Target, a bacterial MmcQ/YjbR family DNA-binding protein: MNINDLKNYCLNKKGVYIDFPFDDRTITFKIGSKMFALSDIKTGEEKNLKVNLKCNPELAMDLRNIYEGVIPGWHMNKKHWNSVFLNSDIPINEIFKMIDHSYELVFKSLKKSEKAKIEV

Starting nanobody, numbered sequentially along the chain: QVQLQESGGGLVQPGGSLRLSCAASGTISEDNLLGWYRQAPGKERELVASIADFPLINYAESVEGRFTISRDNVKNTLYLQMNSLKPEDTAMYYCRDIWKISWGQGTQVTVSS

Here is the predicted structure of the unmutated complex.
């Protein structure tokens, strides 16, 4: 799985847009005013490509125990965020579920007005 | 979706063995991340074993070497073989797709002399 695969999957969700709030190497995927995915895209480092995703705290601990490629979120709240390595022991369908889960958590946390704009 | 129902619990002496079964109402596939959880009285529910695609199997430290998770896709059944049982293994045991929210009724395992 490469950065374009990540982009395509995330951008195919309702209301998703890209932002570079920190530098030109840190891509964020956002809905409304909140991010649900963050990736540090360094040239030539696809084997270490990872995405930070929001996760239910209990499920986050389970996923970290199941998969070597799931660790506590780097530079994020470690209770609510995982770092997920895209080219690791994780089956691709599980990575998609992790992305979906993060999207759903962040969507639920949006203001009613923000939700309404996305559902249109 | 697939509903899972636990069975095979009971009373057993320390050092004994039990085999738990988890019957699926539909087809379970290699795409399902399945697990056994347990909850002892007054404790939080914990994941004790999981099985995913292409023999990705994980065990909690407390049960590793004693418990074996497996599945039979022909019978649509998940199993937990529990050997060398200890009193601290006493709990209600649940099977589940890790990504699903709902829990079944579970099956009670009691390890007591």
């Amino acid at each position: 799985m490469n950065i374009n695969d990540l982009k395509n999957y995330c951008l195919n969700k309702k209301g998703v847009y890209i932002d570079f709030p920190f530098d030109d190497r840190t891509i964020t995927f956002k809905i409304g005013s909140k991010m649900f995915a963050l990736s540090d895209i360094k040239t030539g480092e696809e084997k270490n490509l990872k995405v930070n995703l929001k996760c239910n705290p209990e499920l986050a601990m389970d996923l970290r125990n199941i998969y070597e490629g799931v660790i506590p979120g780097w530079h994020m709240n470690k209770k609510h965020w995982n770092s997920v390595f895209l080219n690791s022991d994780i089956p691709i369908n599980e990575i998609f579920k992790m992305i979906d889960h993060s999207y759903e958590l962040v969507f639920k946390s949006l203001k009613k007005s923000e939700k309404a704009k996305i559902e249109v | 979706q697939v509903q899972l129902q636990e069975s095979g619990g009971g009373l057993v002496q320390p050092g004994g063995s039990l085999r738990l079964s988890c019957a699926a109402s539909g087809t379970i596939s290699e795409d399902n991340l399945l697990g056994w959880y347990r909850q002892a009285p007054g404790k939080e529910r914990e994941l004790v074993a999981s099985i995913a695609d292409f023999p990705l199997i994980n065990y909690a430290e407390s049960v590793e070497g004693r418990f074996t998770i497996s599945r039979d896709n022909v019978k649509n059944t998940l199993y937990l073989q529990m050997n060398s049982l200890k009193p601290e293994d006493t709990a209600m045991y649940y099977c589940r797709d890790i990504w699903k929210i709902s829990w079944g009724q579970g099956t009670q395992v009691t390890v007591s002399s």

All structures and binding outcomes here were computed, and none was measured in an experiment.

## Variant 1: Asp31Pro + Leu33Phe

Both mutations fell in the binder's CDR1, where Asp31 made backbone hydrogen bonds with target Asn93 and Lys97, and Leu33 rested against target Ile66, Tyr67 and Glu94. The variant was predicted to bind far worse than the starting design and could not be placed reliably on the target. Proline may have distorted the loop, or phenylalanine may have crowded the leucine's site.

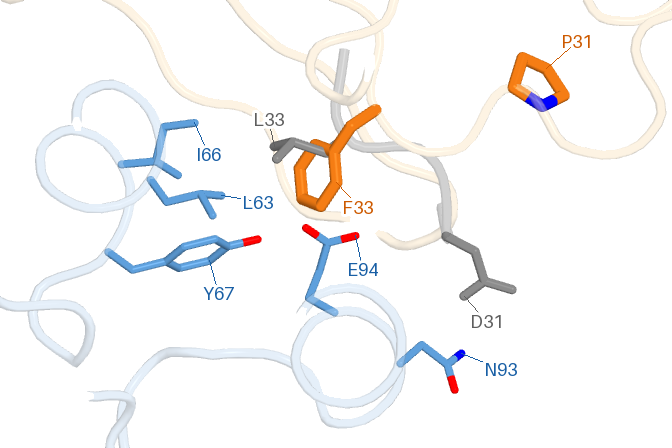
Asp31Pro + Leu33Phe near target Ile66, Tyr67, Asn93 and Glu94, with old side chains gray, new ones orange and target residues blue. In every panel, a dashed line is a polar contact in that particular model; the discussion ignores those that don't recur across predictions.

## Variant 2: Ile98Tyr

Ile98, in the binder's CDR3, only grazed target Leu59 and Ile66. With tyrosine there, the nanobody was predicted to bind far worse. No trustworthy complex emerged, but a plausible reading was that the large ring did not fit beside these aliphatic side chains.

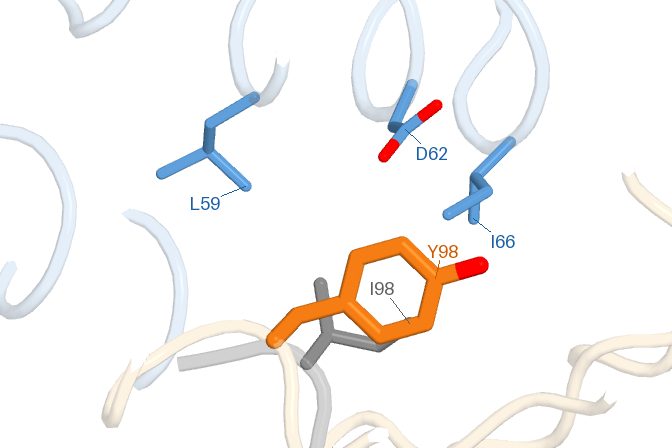
Ile98Tyr beside target Leu59, Asp62 and Ile66.

## Variant 3: Asp31Met

This mutation altered only binder Asp31, with its backbone hydrogen bonds to target Asn93 and Lys97. Predicted binding was about the same, and the starting sequence remained the working design. Met31 made no lasting contact with the target, which suggested that those bonds contributed little.

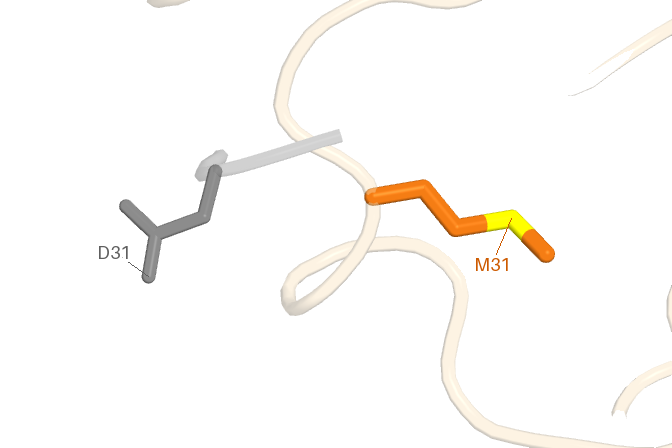
Asp31Met, with the old binder overlaid on the new pose and no target residue near enough to draw.

## Variant 4: Leu33Ile + Asn58Arg

Binder Leu33 lay against target Ile66, Tyr67 and Glu94, while Asn58 in CDR2 hydrogen-bonded to the backbone of target Asn65 and touched Ile66. The pair was predicted to bind worse. The modelled complex was too uncertain to show whether isoleucine's earlier branch point or arginine's length and charge mattered more.

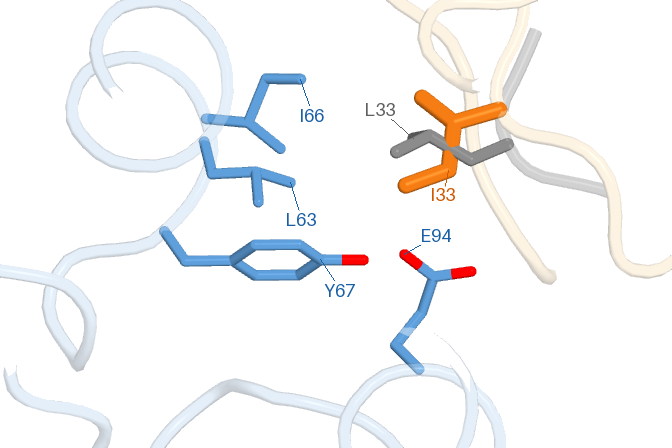
Leu33Ile near target Leu63, Ile66, Tyr67 and Glu94.

## Variant 5: Leu33Lys + Asn58Thr

The same binder positions, both in contact with target Ile66, became lysine and threonine. This variant was predicted to bind far worse, again without a dependable placement. Lysine may have brought a charge into a largely nonpolar site, and threonine may have been too short to reach the target backbone.

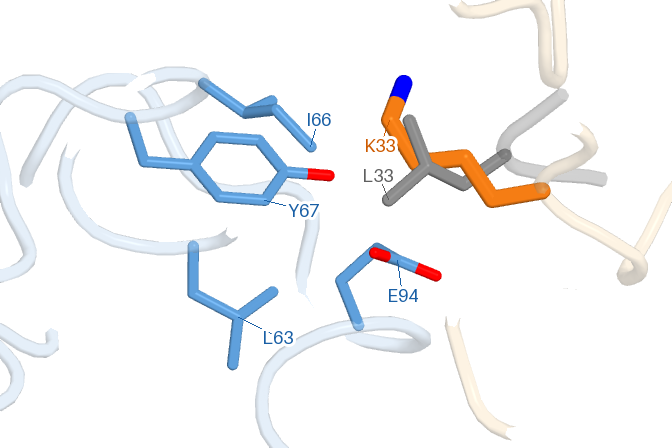
Leu33Lys near target Leu63, Ile66, Tyr67 and Glu94.

## Variant 6: Glu30Asn + Ile101Met

Neither Glu30 in the binder's CDR1 nor Ile101 in its CDR3 had a consistent target contact. The variant was predicted to bind better and became the working design.

Met101 reached target Asn56 and Leu59, while Asn30 stayed clear and binder Leu47 lost contact with target Asp62. The longer, flexible methionine may have extended the interface, though removing a negative charge near an acidic surface could also have helped. The two effects were not separated.

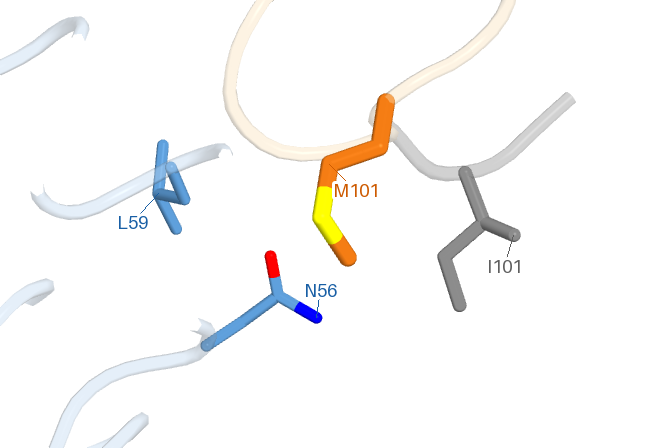
Ile101Met beside target Asn56 and Leu59.

## Variant 7: Asp53Pro

Asp53, in the binder's CDR2, just brushed target Asn93. The proline variant was predicted to bind better, so it was carried forward. Pro53 settled against target Pro91 and Glu94, and binder Ala52 gained contact with target Tyr67. Proline probably supplied a compact nonpolar surface while removing a carboxylate near Glu94, and it may also have steadied the loop.

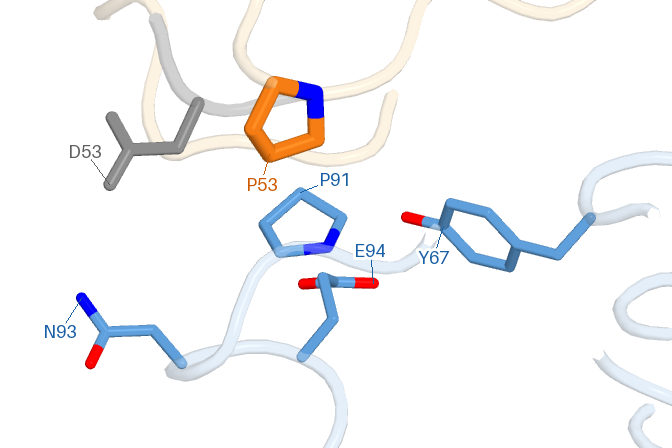
Asp53Pro among target Tyr67, Pro91, Asn93 and Glu94.

## Variant 8: Ser50Arg

The small Ser50 of the binder's CDR2 sat against target Ile66. Replacing it with arginine gave a variant predicted to bind far worse than the working design.

Arg50 still touched Ile66 and hydrogen-bonded to its backbone. Binder Ile98 also met Ile66, and binder Arg96 formed salt bridges with target Glu58 and Asp62. However, binder Leu47, Ala52 and Pro53 lost their contacts with target Ile66, Tyr67 and Pro91, respectively. A charge over this nonpolar patch seemed to cost more than the new bonds returned.

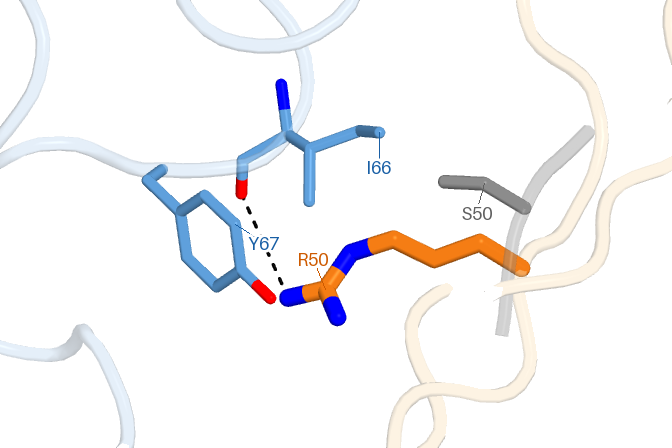
Ser50Arg beside target Ile66 and Tyr67.

## Variant 9: Ser50Lys

Lysine next replaced binder Ser50 at its contact with target Ile66. It too was predicted to bind far worse. The backbone hydrogen bond and the Arg96 salt bridges reappeared, but binder Tyr37, Leu47 and Ala52 no longer lay snugly against target Asp62, Ile66 and Tyr67, respectively. The repeated pattern pointed to a positive charge here disturbing the surrounding fit.

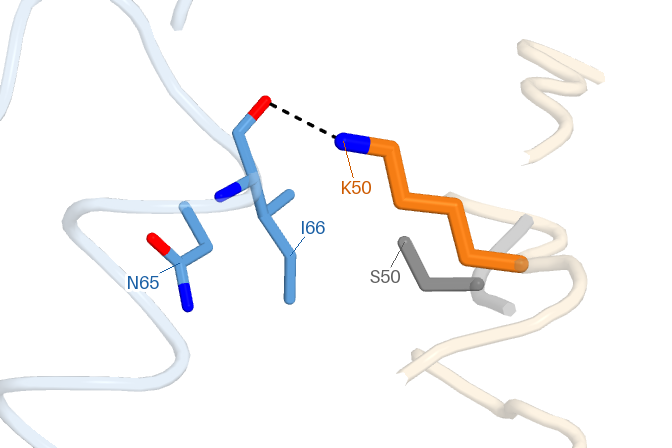
Ser50Lys beside target Asn65 and Ile66.

## Variant 10: Leu33Ile + Pro53Asp

In the working design, binder Leu33 touched target Ile66 and Glu94, and binder Pro53 touched target Pro91 and Glu94. The double mutant was predicted to bind far worse.

Ile33 kept Glu94 but exchanged Ile66 for Tyr67, Asp53 had no stable contact, and binder Ala52 came away from Tyr67. Undoing the gain of variant 7 probably explained part of the drop, with the isoleucine's share unknown.

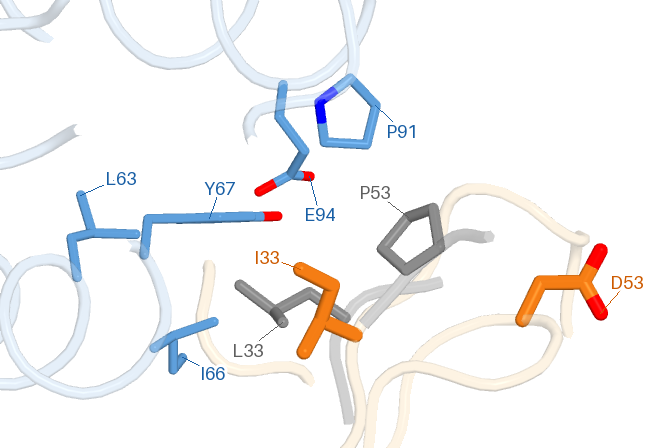
Leu33Ile + Pro53Asp near target Ile66, Tyr67, Pro91 and Glu94.

## Variant 11: Leu33Pro + Asn58Gln

Binder Leu33 contacted target Ile66 and Glu94, and binder Asn58 by now hydrogen-bonded to the Ile66 backbone. Together, the mutations were predicted to make the nanobody bind worse.

Pro33 kept both contacts, whereas Gln58 touched Ile66 without the hydrogen bond. Binder Asn32 gained a hydrogen bond to target Lys97 and binder Ile98 met Ile66, but Pro53 left target Glu94 and Met101 left target Asn56. Either the missing backbone bond or a reshaped CDR1 could have been responsible.

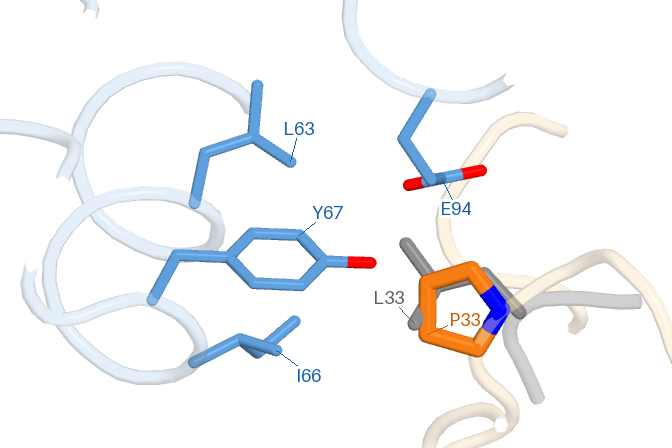
Leu33Pro near target Leu63, Ile66, Tyr67 and Glu94.

## Variant 12: Ser50Trp

Binder Ser50, against target Ile66, was exchanged for the largest side chain. The variant was predicted to bind about as well as the working design and was not kept. Trp50 lay on Ile66, perhaps offsetting the loss of binder Leu56's contact with target Tyr67 and of binder Asn58's backbone bond. This tolerance of bulk suggested that charge, more than size, had hurt in variants 8 and 9.

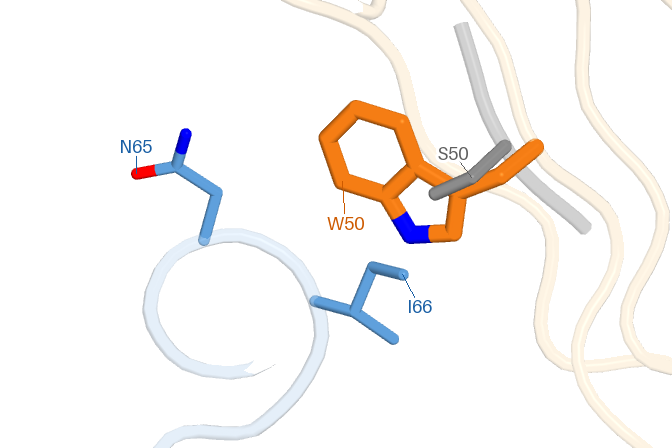
Ser50Trp beside target Asn65 and Ile66.

## Variant 13: Ser50Glu + Ile98Leu

Binder Ser50 rested on target Ile66, and binder Ile98 lightly touched target Leu59 and Ile66. The combination was predicted to bind far worse, with no reliable binding arrangement. A glutamate over Ile66 would fit the earlier trouble with charge at position 50, but the leucine's altered shape could have contributed too.

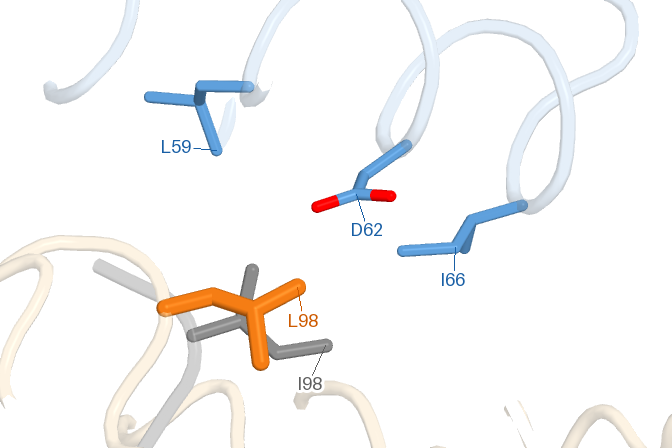
Ile98Leu near target Leu59, Asp62 and Ile66.

## Variant 14: Ala52Val

The methyl group of Ala52, in the binder's CDR2, met target Tyr67. With valine, the design was predicted to bind worse. Val52 retained that contact, but binder Pro53 lost target Pro91 and binder Leu56 lost Tyr67. The branched side chain probably held its neighbors away from the target.

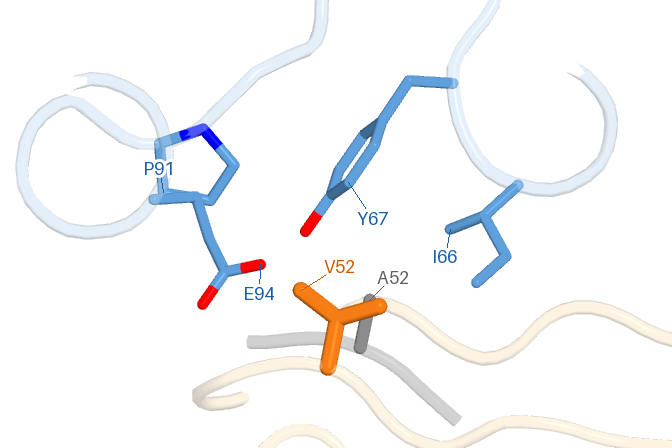
Ala52Val among target Ile66, Tyr67, Pro91 and Glu94.

## Variant 15: Arg96Lys

Arg96, in the binder's CDR3, had no persistent target contact in the working design. The lysine variant was predicted to bind better and took over as the working design.

Lys96 formed salt bridges with target Glu58 and Asp62, and binder Ile98 gained contact with Asp62, although binder Leu47 left target Ile66. Arginine had made these bridges in variants 8 and 9, where the fit elsewhere suffered. Lysine's smaller charged tip may have reached the acidic pair with less disruption.

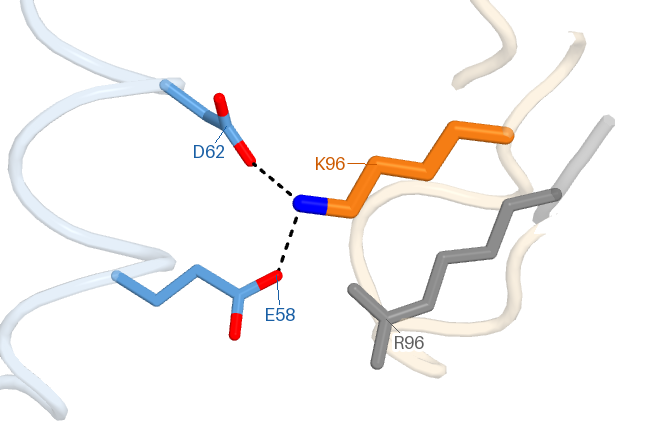
Arg96Lys facing target Glu58 and Asp62.

## Variant 16: Lys96His

Histidine replaced binder Lys96, the salt-bridge partner of target Glu58 and Asp62. The resulting nanobody was predicted to bind worse. His96 only skimmed Asp62, while binder Ile98 and Trp99 lost their close fit against target Asp62 and Glu94, respectively. Shorter and mostly uncharged at neutral pH, histidine was probably unable to engage the two carboxylates.

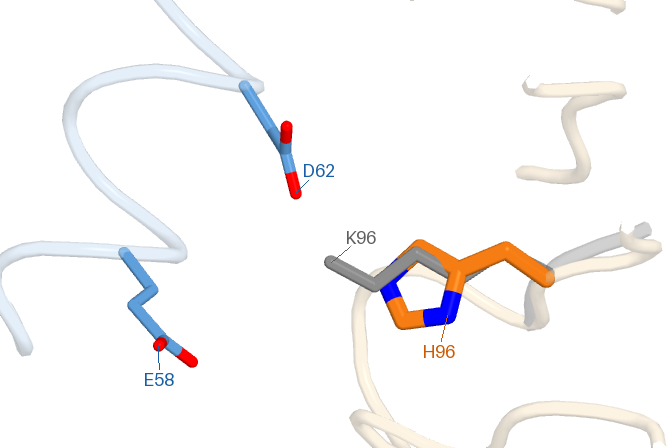
Lys96His facing target Glu58 and Asp62.

## Variant 17: Trp99Leu

Trp99, in the binder's CDR3, nestled among target Leu59, Leu63, Glu94, Lys97, Met98 and His101 and hydrogen-bonded to Glu94. Leucine in its place was predicted to bind far worse.

Leu99 occupied the same site but lost His101 and the hydrogen bond. The binder's Lys96 salt bridges and its Ile98 contact with target Asp62 also disappeared, despite new contacts from binder Leu47 to target Ile66 and binder Met101 to target Leu59. The broad indole ring, with its NH donor, appeared to anchor CDR3 in a way that leucine could not.

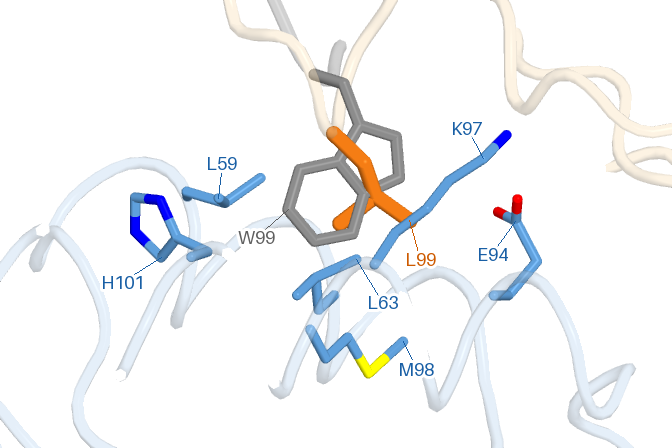
Trp99Leu among target Leu59, Leu63, Glu94, Lys97, Met98 and His101.

## Variant 18: Pro55Asp + Asn58Lys

In the binder's CDR2, Pro55 made no regular target contact, and Asn58 hydrogen-bonded to the backbone of target Ile66. This pair was predicted to bind better and was adopted as the working design.

Lys58 preserved the backbone bond and added a salt bridge with target Asp89, while Asp55 stayed off the target. Binder Leu33 gained contacts with target Tyr67 and Glu94, and binder Phe54 with target Pro91. The salt bridge was an attractive explanation, but removing the proline may also have let the loop settle.

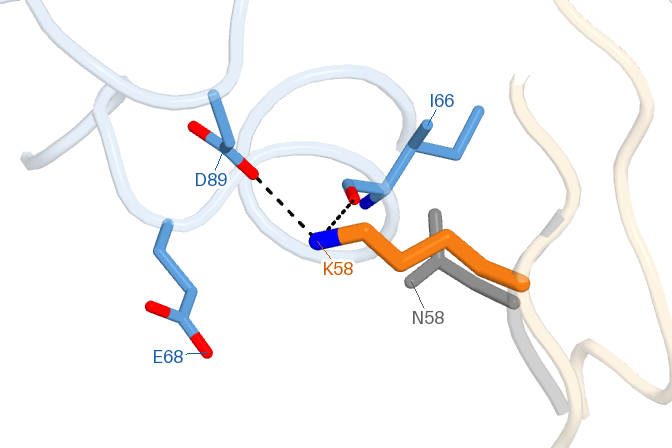
Asn58Lys near target Ile66, Glu68 and Asp89.

## Variant 19: Ala52Gly

This mutation removed the methyl group with which binder Ala52 touched target Tyr67. Predicted binding was essentially unchanged, and the working design kept its alanine. Gly52 had no lasting contact and binder Leu33 also lost Tyr67, while binder Trp103 gained a hydrogen bond to target Glu58. Position 52 seemed to tolerate shrinking more readily than enlargement.

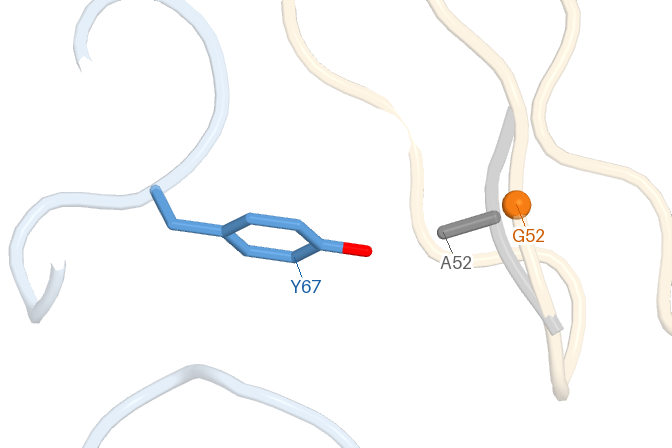
Ala52Gly beside target Tyr67.

## The final design

The best design overall was variant 18, carrying Glu30Asn + Asp53Pro + Pro55Asp + Asn58Lys + Arg96Lys + Ile101Met. It was predicted to bind far better than the start, with a confidently modelled interface.

Final sequence: QVQLQESGGGLVQPGGSLRLSCAASGTISNDNLLGWYRQAPGKERELVASIAPFDLIKYAESVEGRFTISRDNVKNTLYLQMNSLKPEDTAMYYCKDIWKMSWGQGTQVTVSS

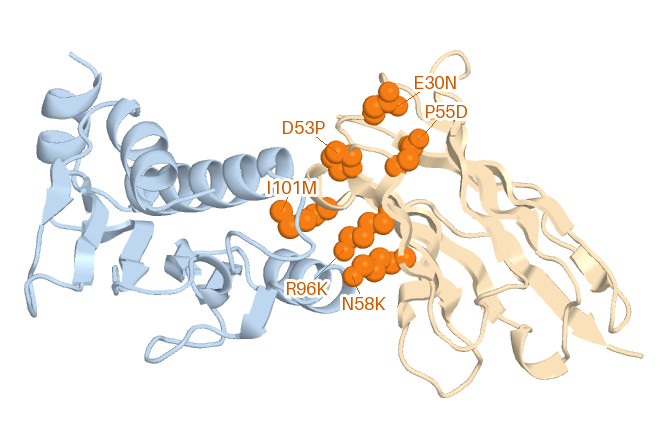
The whole final complex, with the target pale blue, the binder pale orange and side chains that differ from the start as orange spheres.

## What the predictions favored

The predictions favored tryptophan at binder position 99, filling the site between the target's helices and hydrogen-bonding to Glu94. Around target Ile66, Tyr67 and Pro91 they favored uncharged binder residues: proline at 53, alanine or glycine at 52, and serine or tryptophan at 50. Binder Leu33 and Ile98 were best left alone, although Leu33 was never mutated by itself.

Positive charge was favored where it met target carboxylates, with binder Lys96 facing Glu58 and Asp62, and binder Lys58 reaching Asp89. Binder Met101 added contact near target Asn56, but like Lys58 it arrived with a second mutation, so its own benefit remained uncertain.

The changes to avoid, by these predictions, were charge at binder position 50, valine at 52, aspartate at 53, histidine at 96, tyrosine at 98 and leucine at 99. New salt bridges accompanied better predicted binding only when the nonpolar fit around them largely survived.